A glutamine on a helix of the target, a predicted thioesterase from Actinomycetes, lies at the heart of this site, touched by both CDR1 and CDR2 of a nanobody binder. Every structure and binding effect here is computed, not measured.

Target sequence: MSGEIAVVSNERRITVSPEDSASRWGNPGVEVLSTPAILGHVERLCADLLQPQLAPSEMTVGVRVVMNHRAPARIGEVVVIQATAAGDVSQPQFDFAVKSVDGSVLCDGVHQRAVVDADRFRARISG

Starting nanobody: QVQLVESGGGLVQPGRSLRLSCAASGYSISYLRGAWYRQAPGKQRELVASISLSGSTDYADSVKGRFTISRDNGKNTVYLQMNSLKPEDTAVYYCNVGNGKYWGQGTQVTVSS

The two are predicted to dock like this:
């Protein structure tokens, strides 16, 4: 058995924007990074990480998320979104975290995606 | 340190077979696209075969039906089975993983009578 070897990972820095705000989800005046926005950023990071490794006809769709939303981040705050491949490649999965610039964990969890044929998937949902 | 080590090249007669292996160390290829490229002297490097992280394969028209790419993630290895070899298959064959990210040093395949 070989020892520990590196695996696919990446991170992305974002500045929390008004489009990310909880106020867009029926919470007037609550101007913090929303749980749905975190999921959107995590999905984008994971999908972008996988896409170059797929056939041109393939894409991924989200199929599972477990999220612990631990602390807020204000509009204008910079956060770091991290994702690391984990689990069986037959169902690609990522351990993810969202951190403040000082390293405090704001959110963490697991996100799983499925590889699908893009044309076949679009046809299925059209009909 | 990430390394790709190709093996299995050589000199063979037309119509014969070779199996190329590309063993990766220092990095797991499970989530990475694998590929074989080839380059004849004076020519541009061309894609021969690729295999996605899901196992989906694609081949250059010139090798379809004769070459098969495969992977064994447990052995961290990508393979190219080359059957019915022709003189025009003569080239240096390069393993690539990660869609251009990591390259082997190449292994020579020569098909001649």
């Amino acid at each position: 058995m070989s020892g520990e070897i590196a695996v696919v990972s990446n991170e992305r820095r974002i500045t929390v924007s008004p489009e990310d705000s909880a106020s867009r989800w029926g919470n007037p005046g609550v101007e913090v990074l929303s749980t749905p926005a975190i999921l959107g950023h995590v999905e984008r990071l994971c999908a972008d990480l996988l896409q170059p490794q797929l056939a041109p006809s393939e894409m991924t769709v989200g199929v599972r998320v477990v999220m612990n939303h631990r602390a807020p981040a204000r509009i204008g705050e910079v956060v770091v979104i991290q994702a690391t491949a984990a689990g069986d490649v037959s169902q690609p999965q990522f351990d993810f975290a969202v951190k403040s610039v000082d390293g405090s964990v704001l959110c963490d969890g697991v996100h799983q995606r499925a590889v699908v044929d893009a044309d076949r998937f679009r046809a299925r949902i059209s009909g | 340190q990430v390394q790709l080590v190709e093996s299995g090249g050589g000199l063979v007669q037309p119509g014969r077979s070779l199996r190329l292996s590309c063993a990766a160390s220092g990095y797991s290829i499970s989530y990475l696209r694998g590929a074989w490229y080839r380059q004849a002297p004076g020519k541009q490097r061309e894609l021969v075969a690729s295999i996605s992280l899901s196992g989906s394969t694609d081949y250059a028209d010139s090798v379809k039906g004769r070459f098969t790419i495969s992977r064994d993630n447990g052995k961290n290895t990508v393979y190219l089975q080359m059957n019915s070899l022709k003189p025009e298959d003569t080239a240096v064959y390069y393993c690539n993983v990660g869609n251009g990210k990591y390259w082997g040093q190449g292994t020579q395949v020569t098909v001649s009578s």

Numbering runs sequentially along each chain, not by an antibody scheme. Each mutant is compared with the template, the best design so far. Edited residues always belong to the binder.

Q: Is Gly26Trp/Ser52Glu/Leu53Thr harmful or helpful?

A: Very harmful, by prediction. In the template, Gly26 only grazes the target, Ser52 hydrogen-bonds to target Glu58, and Leu53 rests against target Gln53, Leu54 and Val89. The mutant has no reliable pose. Charge repulsion at 52 and lost hydrophobic surface at 53 are plausible causes.

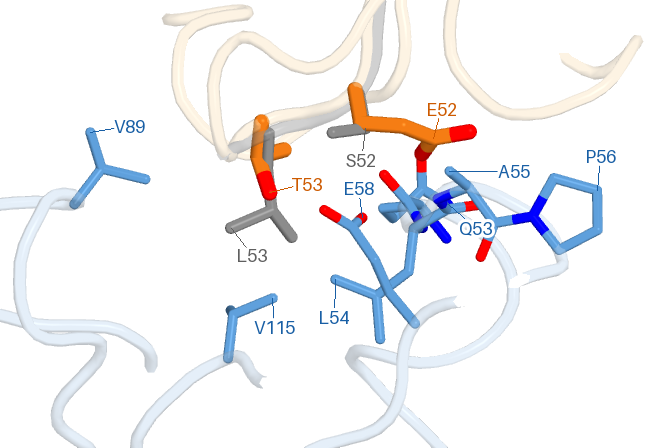
Leu53Thr and Ser52Glu overlaid on the template's pose near target Gln53, Glu58 and Val89, with old side chains gray, new ones orange and target residues blue. Here and below, any dashes link polar atoms that lie close in one sampled model; a bond that most other predictions lack is treated as absent in the text.

Q: Is Ser28Phe/Asn99Ile something I'd regret ordering, binding-wise?

A: Probably; predicted binding gets far worse. Ser28 pairs backbones with target Ala6, and Asn99 hydrogen-bonds to the backbone of target Pro52. Isoleucine's side chain cannot make that bond, but without a credible pose neither edit can be singled out.

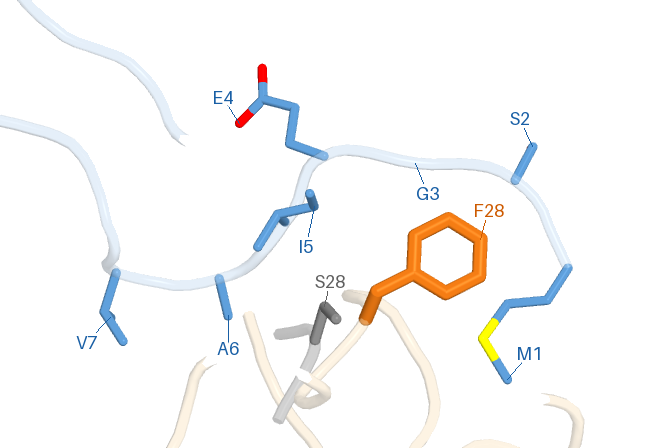
Ser28Phe beside target Met1 through Val7.

Q: Which direction does binding move with Gly26Gln/Arg33Lys?

A: Upward, as modelled. Lys33 keeps arginine's backbone bond and packing with target Gln53 and adds a hydrogen bond to the backbone of target Leu54. Gln26 makes no lasting contact and binder Tyr27 leaves target Val8, so the new bond is the likelier, though unproven, cause. Both edits enter the template.

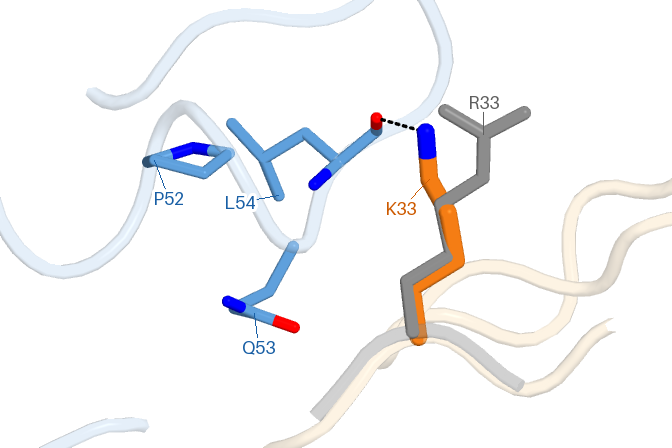
Arg33Lys with target Pro52, Gln53 and Leu54.

Q: Is Gln26Gly/Gly98Asn harmful or helpful?

A: Harmful, the prediction suggests. Gly26 gains a backbone bond with target Ala6, and Asn98 hydrogen-bonds to target Gln53, which glycine only brushes. However, binder Tyr31 loses its bond to the backbone of target Gly87, which may outweigh those gains. The template stays.

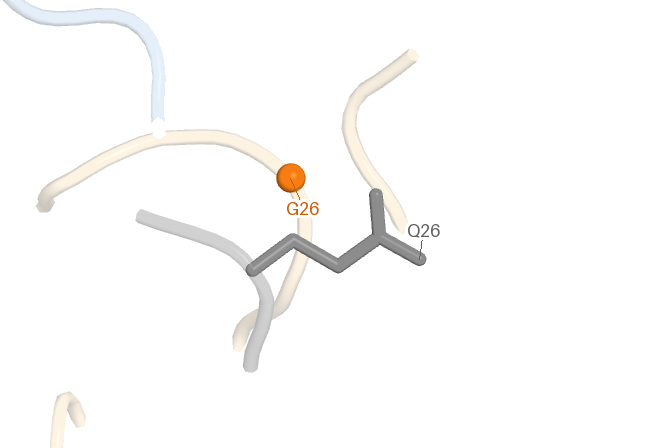
Gln26Gly, with no target residue near enough to draw.

Q: Would I regret ordering Leu53Trp/Ser54Lys?

A: Probably; computed binding falls sharply, and no dependable pose emerges. Tryptophan may be too large for leucine's place against target Leu54 and Val89. Lysine removes the small hydroxyl group that bonds to target Glu58, next to target Val115.

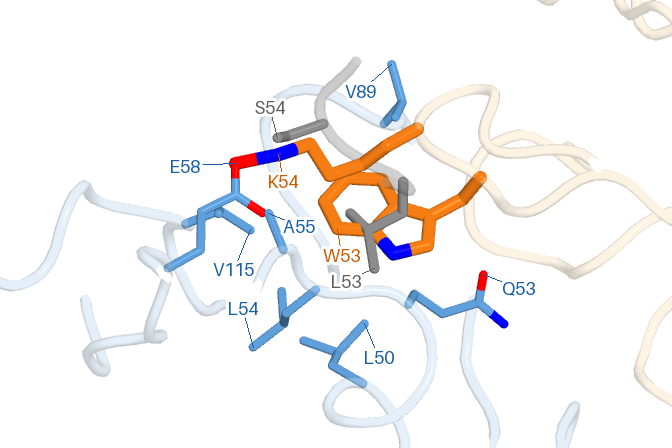
Leu53Trp and Ser54Lys near target Leu54, Glu58, Val89 and Val115.

Q: Which way does binding move with Leu32Phe/Leu53His?

A: Steeply downward, by prediction. Leu32 lies against target Val8, and Leu53 against a largely hydrophobic patch. Polar histidine may suit that patch poorly, but the mutant cannot be placed reliably, so each edit's share is unknown.

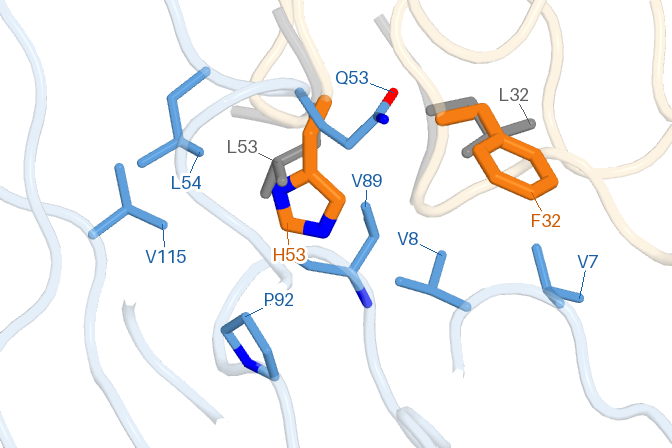
Leu53His and Leu32Phe with target Val7, Val8, Gln53 and Val89.

Q: Is Tyr31Trp/Gly98Thr harmful or helpful?

A: Harmful, as computed. Trp31 keeps tyrosine's packing against target Val8, Leu50, Ala85, Val89 and Pro92, but loses the hydrogen bonds to the target backbone at Ala86, Gly87 and Gln93. Thr98, like glycine, only skims target Gln53, so the missing tyrosine hydroxyl is the probable cost.

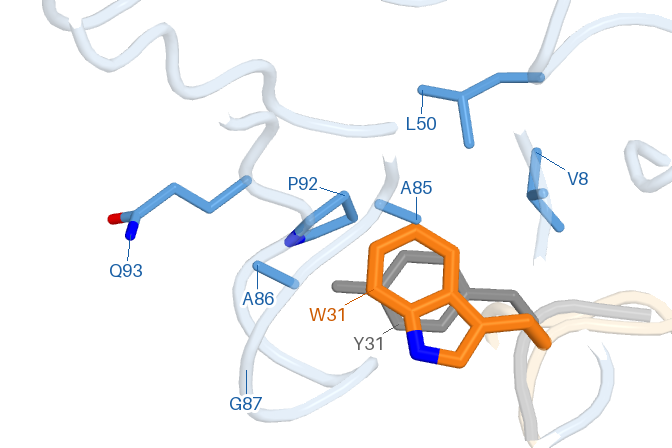
Tyr31Trp among target Val8, Leu50, Ala86, Gly87 and Pro92.

Q: Is Ser56Lys/Asp58Glu something I'd regret ordering?

A: No, it improves predicted binding. Ser56 hardly reaches target Ala55 and Glu58, whereas Lys56 lies against both, perhaps helped by the glutamate's opposite charge. The binder's own Glu58 meets target Pro56, where aspartate has no steady contact. Longer side chains seem to bridge a gap, and both join the template.

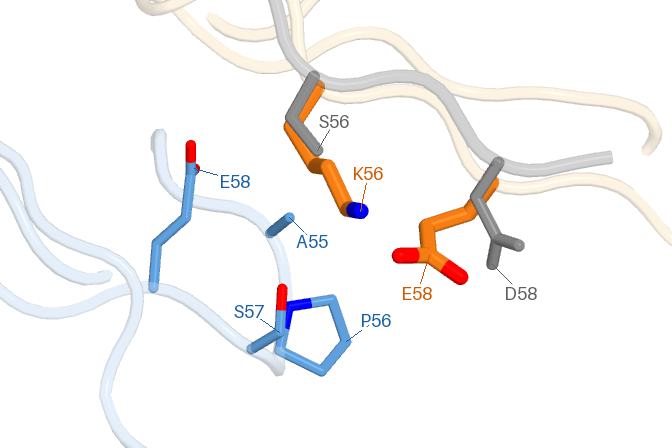
Ser56Lys and Asp58Glu facing target Ala55, Pro56, Ser57 and Glu58.

Q: Which direction does binding move with Tyr27Val/Ser52Lys/Gly98Asp?

A: Far downward, in the model. Val27 keeps target Ala6 but loses Ile5, and Lys52 gives up serine's hydrogen bond to target Glu58. Binder Lys33 also loses its bond to target Leu54, suggesting that the long side chain at 52 disturbs its surroundings. New bonds, including one from Asp98 to target Gln53, do not compensate.

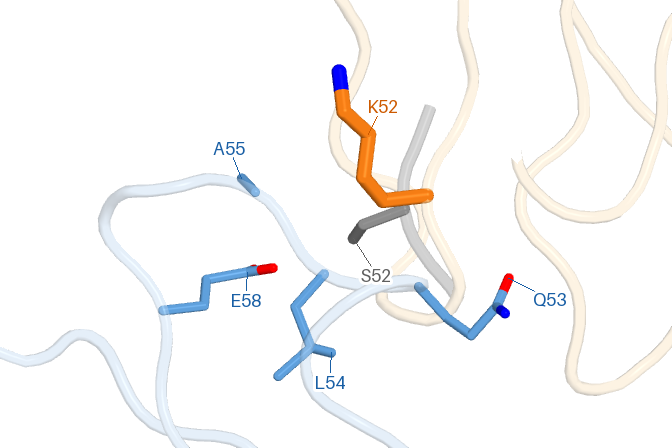
Ser52Lys against target Gln53, Leu54, Ala55 and Glu58.

Q: Is Ser28Thr/Ser54Lys harmful or helpful?

A: Harmful, by prediction. Thr28 keeps serine's backbone pairing and adds a bond to the backbone of target Glu4. Lys54 trades the hydrogen bond with target Glu58 for one to the backbone of target Ser90, while binder Tyr31 and Leu53 each lose some packing. A complementary charge seems no substitute for a well-placed serine.

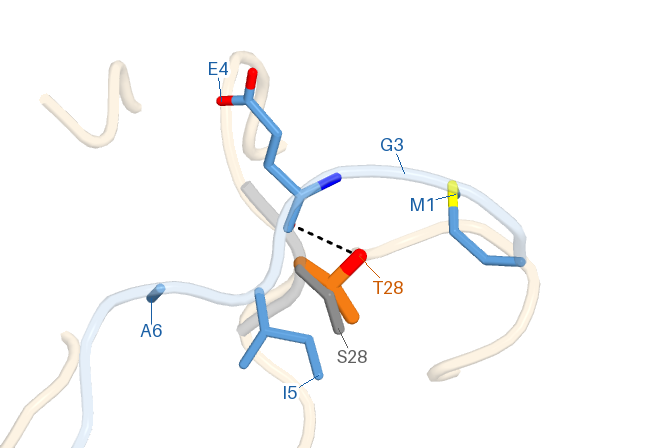
Ser28Thr beside target Glu4, Ile5 and Ala6.

Q: Would I regret ordering Tyr31Arg/Glu58Asp?

A: Probably; modelled binding gets much worse. Of tyrosine's contacts, Arg31 keeps only packing with target Ile5 and Pro92, presumably because a charged chain fits this hydrophobic pocket badly. The shorter Asp58 also lets go of target Pro56.

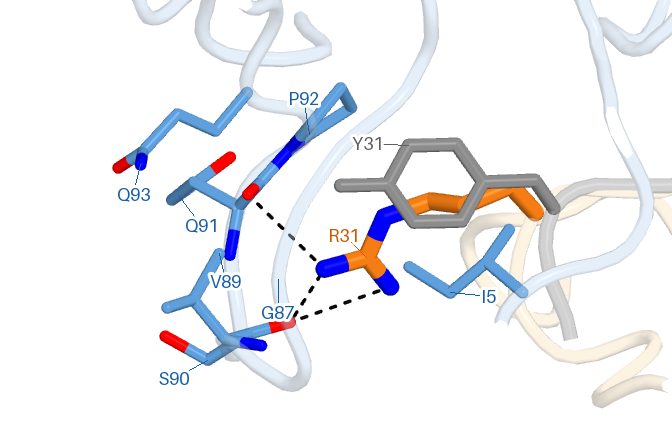
Tyr31Arg with target Ile5, Val89 and Pro92.

Q: Which way does binding move with Lys33Asn/Ser54Tyr?

A: Sharply downward, as computed, leaving no trustworthy pose. Asparagine is probably too short for lysine's bond to the backbone of target Leu54, and tyrosine may crowd serine's spot between target Glu58 and Val115.

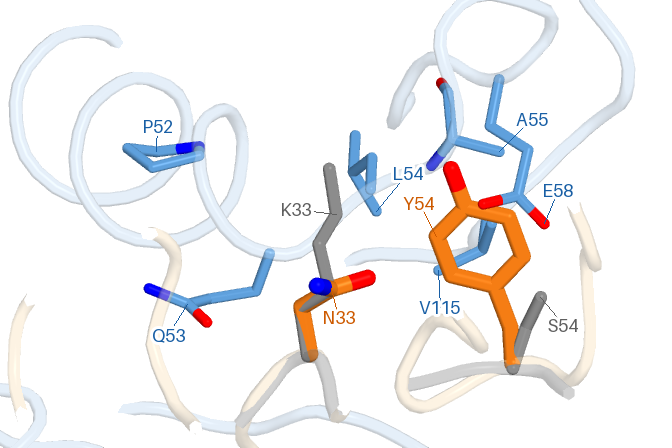
Ser54Tyr and Lys33Asn overlaid on the template's pose near target Gln53, Leu54, Glu58 and Val115.

Q: Is Tyr27Ile/Leu32Phe/Leu53Phe harmful or helpful?

A: Helpful, the prediction suggests. Phe53 keeps leucine's contacts and adds target Leu50, Pro92 and Val115, so its nonpolar ring seems to fill the patch better. Phe32 holds target Val8 and exchanges Ala6 for Val7. Ile27 keeps target Ala6 but loses Ile5, and binder Gln26 now pairs backbones with that alanine. Binder Tyr31 swaps its bond to target Gln93 for one to Asp88.

All three edits enter the template. Since Phe32 is accommodated here, histidine looks the likelier problem in Leu32Phe/Leu53His.

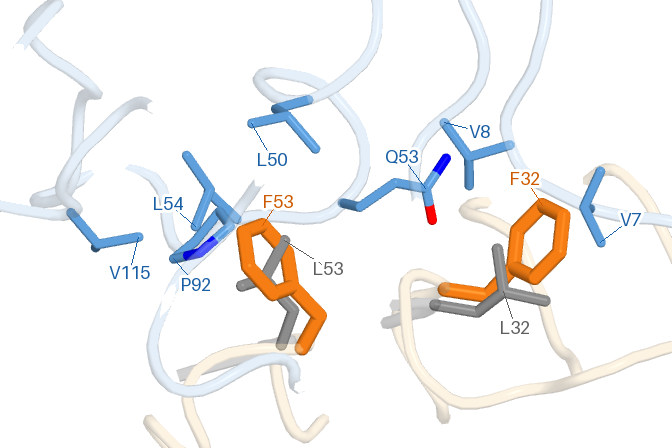
Leu53Phe and Leu32Phe with target Val7, Val8, Leu50, Pro92 and Val115.

Q: Is Ile27Tyr/Glu58Asp something I'd regret ordering?

A: Probably; predicted binding gets worse. Tyr27 shifts from target Ala6 to Glu4 and Ile5, and binder Gln26 loses its backbone bond. Asp58 again falls short of target Pro56. Either reversal could be responsible.

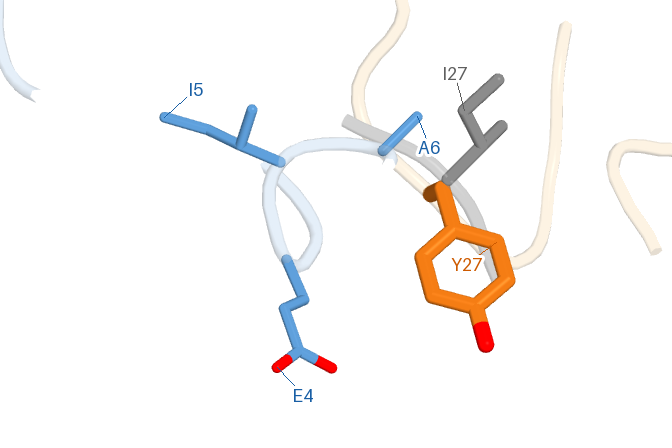
Ile27Tyr near target Glu4, Ile5 and Ala6.

Q: Which direction does binding move with Gln26Tyr/Phe32Ser?

A: Downward, as modelled. Tyr26 keeps the backbone bond with target Ala6 and touches target Met1, but binder Ser28 loses its own bond to that alanine. Ser32 gives up the ring's packing against target Val7 and Val8, probably leaving hydrophobic surface uncovered.

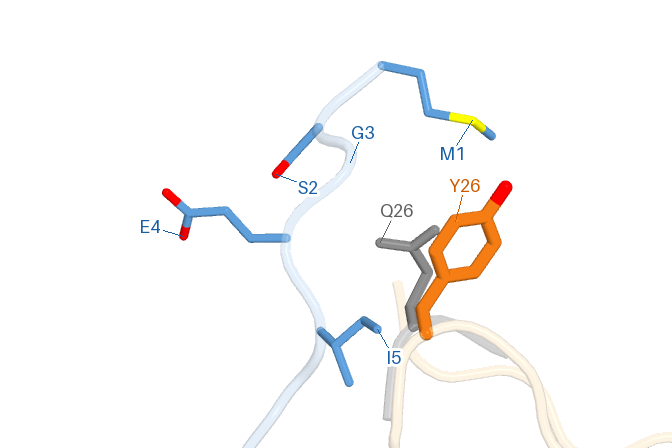
Gln26Tyr beside target Met1 through Ile5.

Q: Is Phe32Ile/Lys33Asn/Asn99Ser harmful or helpful?

A: Very harmful, by prediction. Ile32 keeps target Val8 but loses Val7, and Asn33 keeps target Gln53 but loses the bond to Leu54. Ser99 preserves asparagine's contacts with target Pro52. These modest losses do not fully explain so large a drop.

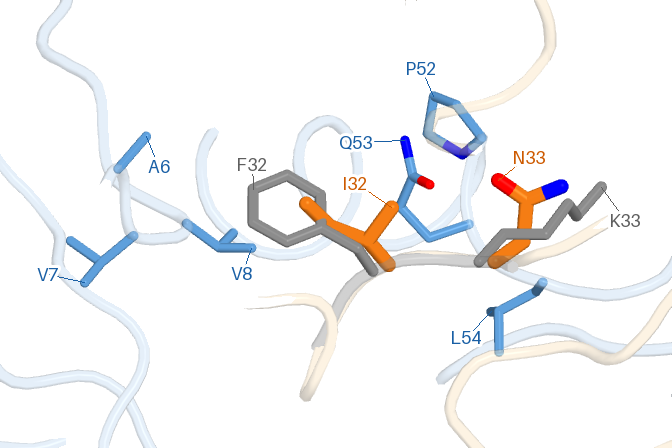
Lys33Asn and Phe32Ile with target Val7, Val8, Gln53 and Leu54.

The best design overall carries Gly26Gln/Tyr27Ile/Leu32Phe/Arg33Lys/Leu53Phe/Ser56Lys/Asp58Glu. It is predicted to bind far better than the start, with a confidently modelled interface.

Final nanobody: QVQLVESGGGLVQPGRSLRLSCAASQISISYFKGAWYRQAPGKQRELVASISFSGKTEYADSVKGRFTISRDNGKNTVYLQMNSLKPEDTAVYYCNVGNGKYWGQGTQVTVSS

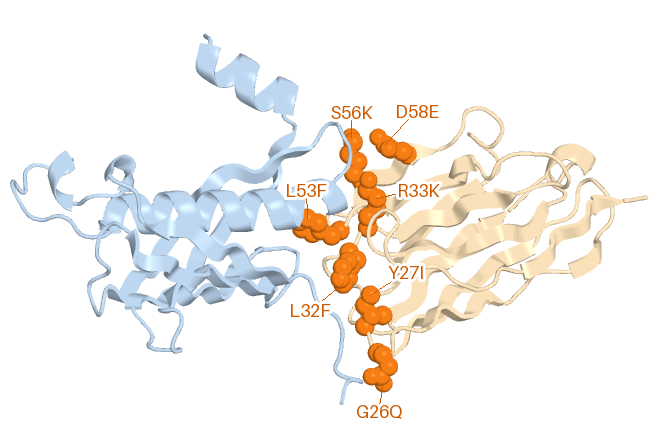
The whole final complex, target pale blue and binder pale orange, with side chains that differ from the start as orange spheres.

The predictions favor an aromatic core on the binder. Tyr31 packs among target Val8, Val89 and Pro92 while hydrogen-bonding to the target backbone from Ala86 to Asp88. Phe53 covers the patch around target Leu50, Leu54 and Val115, and Phe32 covers target Val7 and Val8.

Around that core, they favor small serines at binder 52 and 54 to bond with target Glu58, and lysine at 33 to engage target Gln53 and Leu54. The long binder Lys56 and Glu58 reach target Ala55 and Pro56. Binder residues 26 to 28, with isoleucine in the middle, pair backbones with target Ala6, while binder Asn99 bonds to target Pro52.

They disfavor tryptophan or arginine at binder 31, small side chains at 32 or 33, bulky ones at 52 or 54, polar or oversized ones at 53, and aspartate at 58. Every mutant combines edits, so these single-position preferences remain inferences.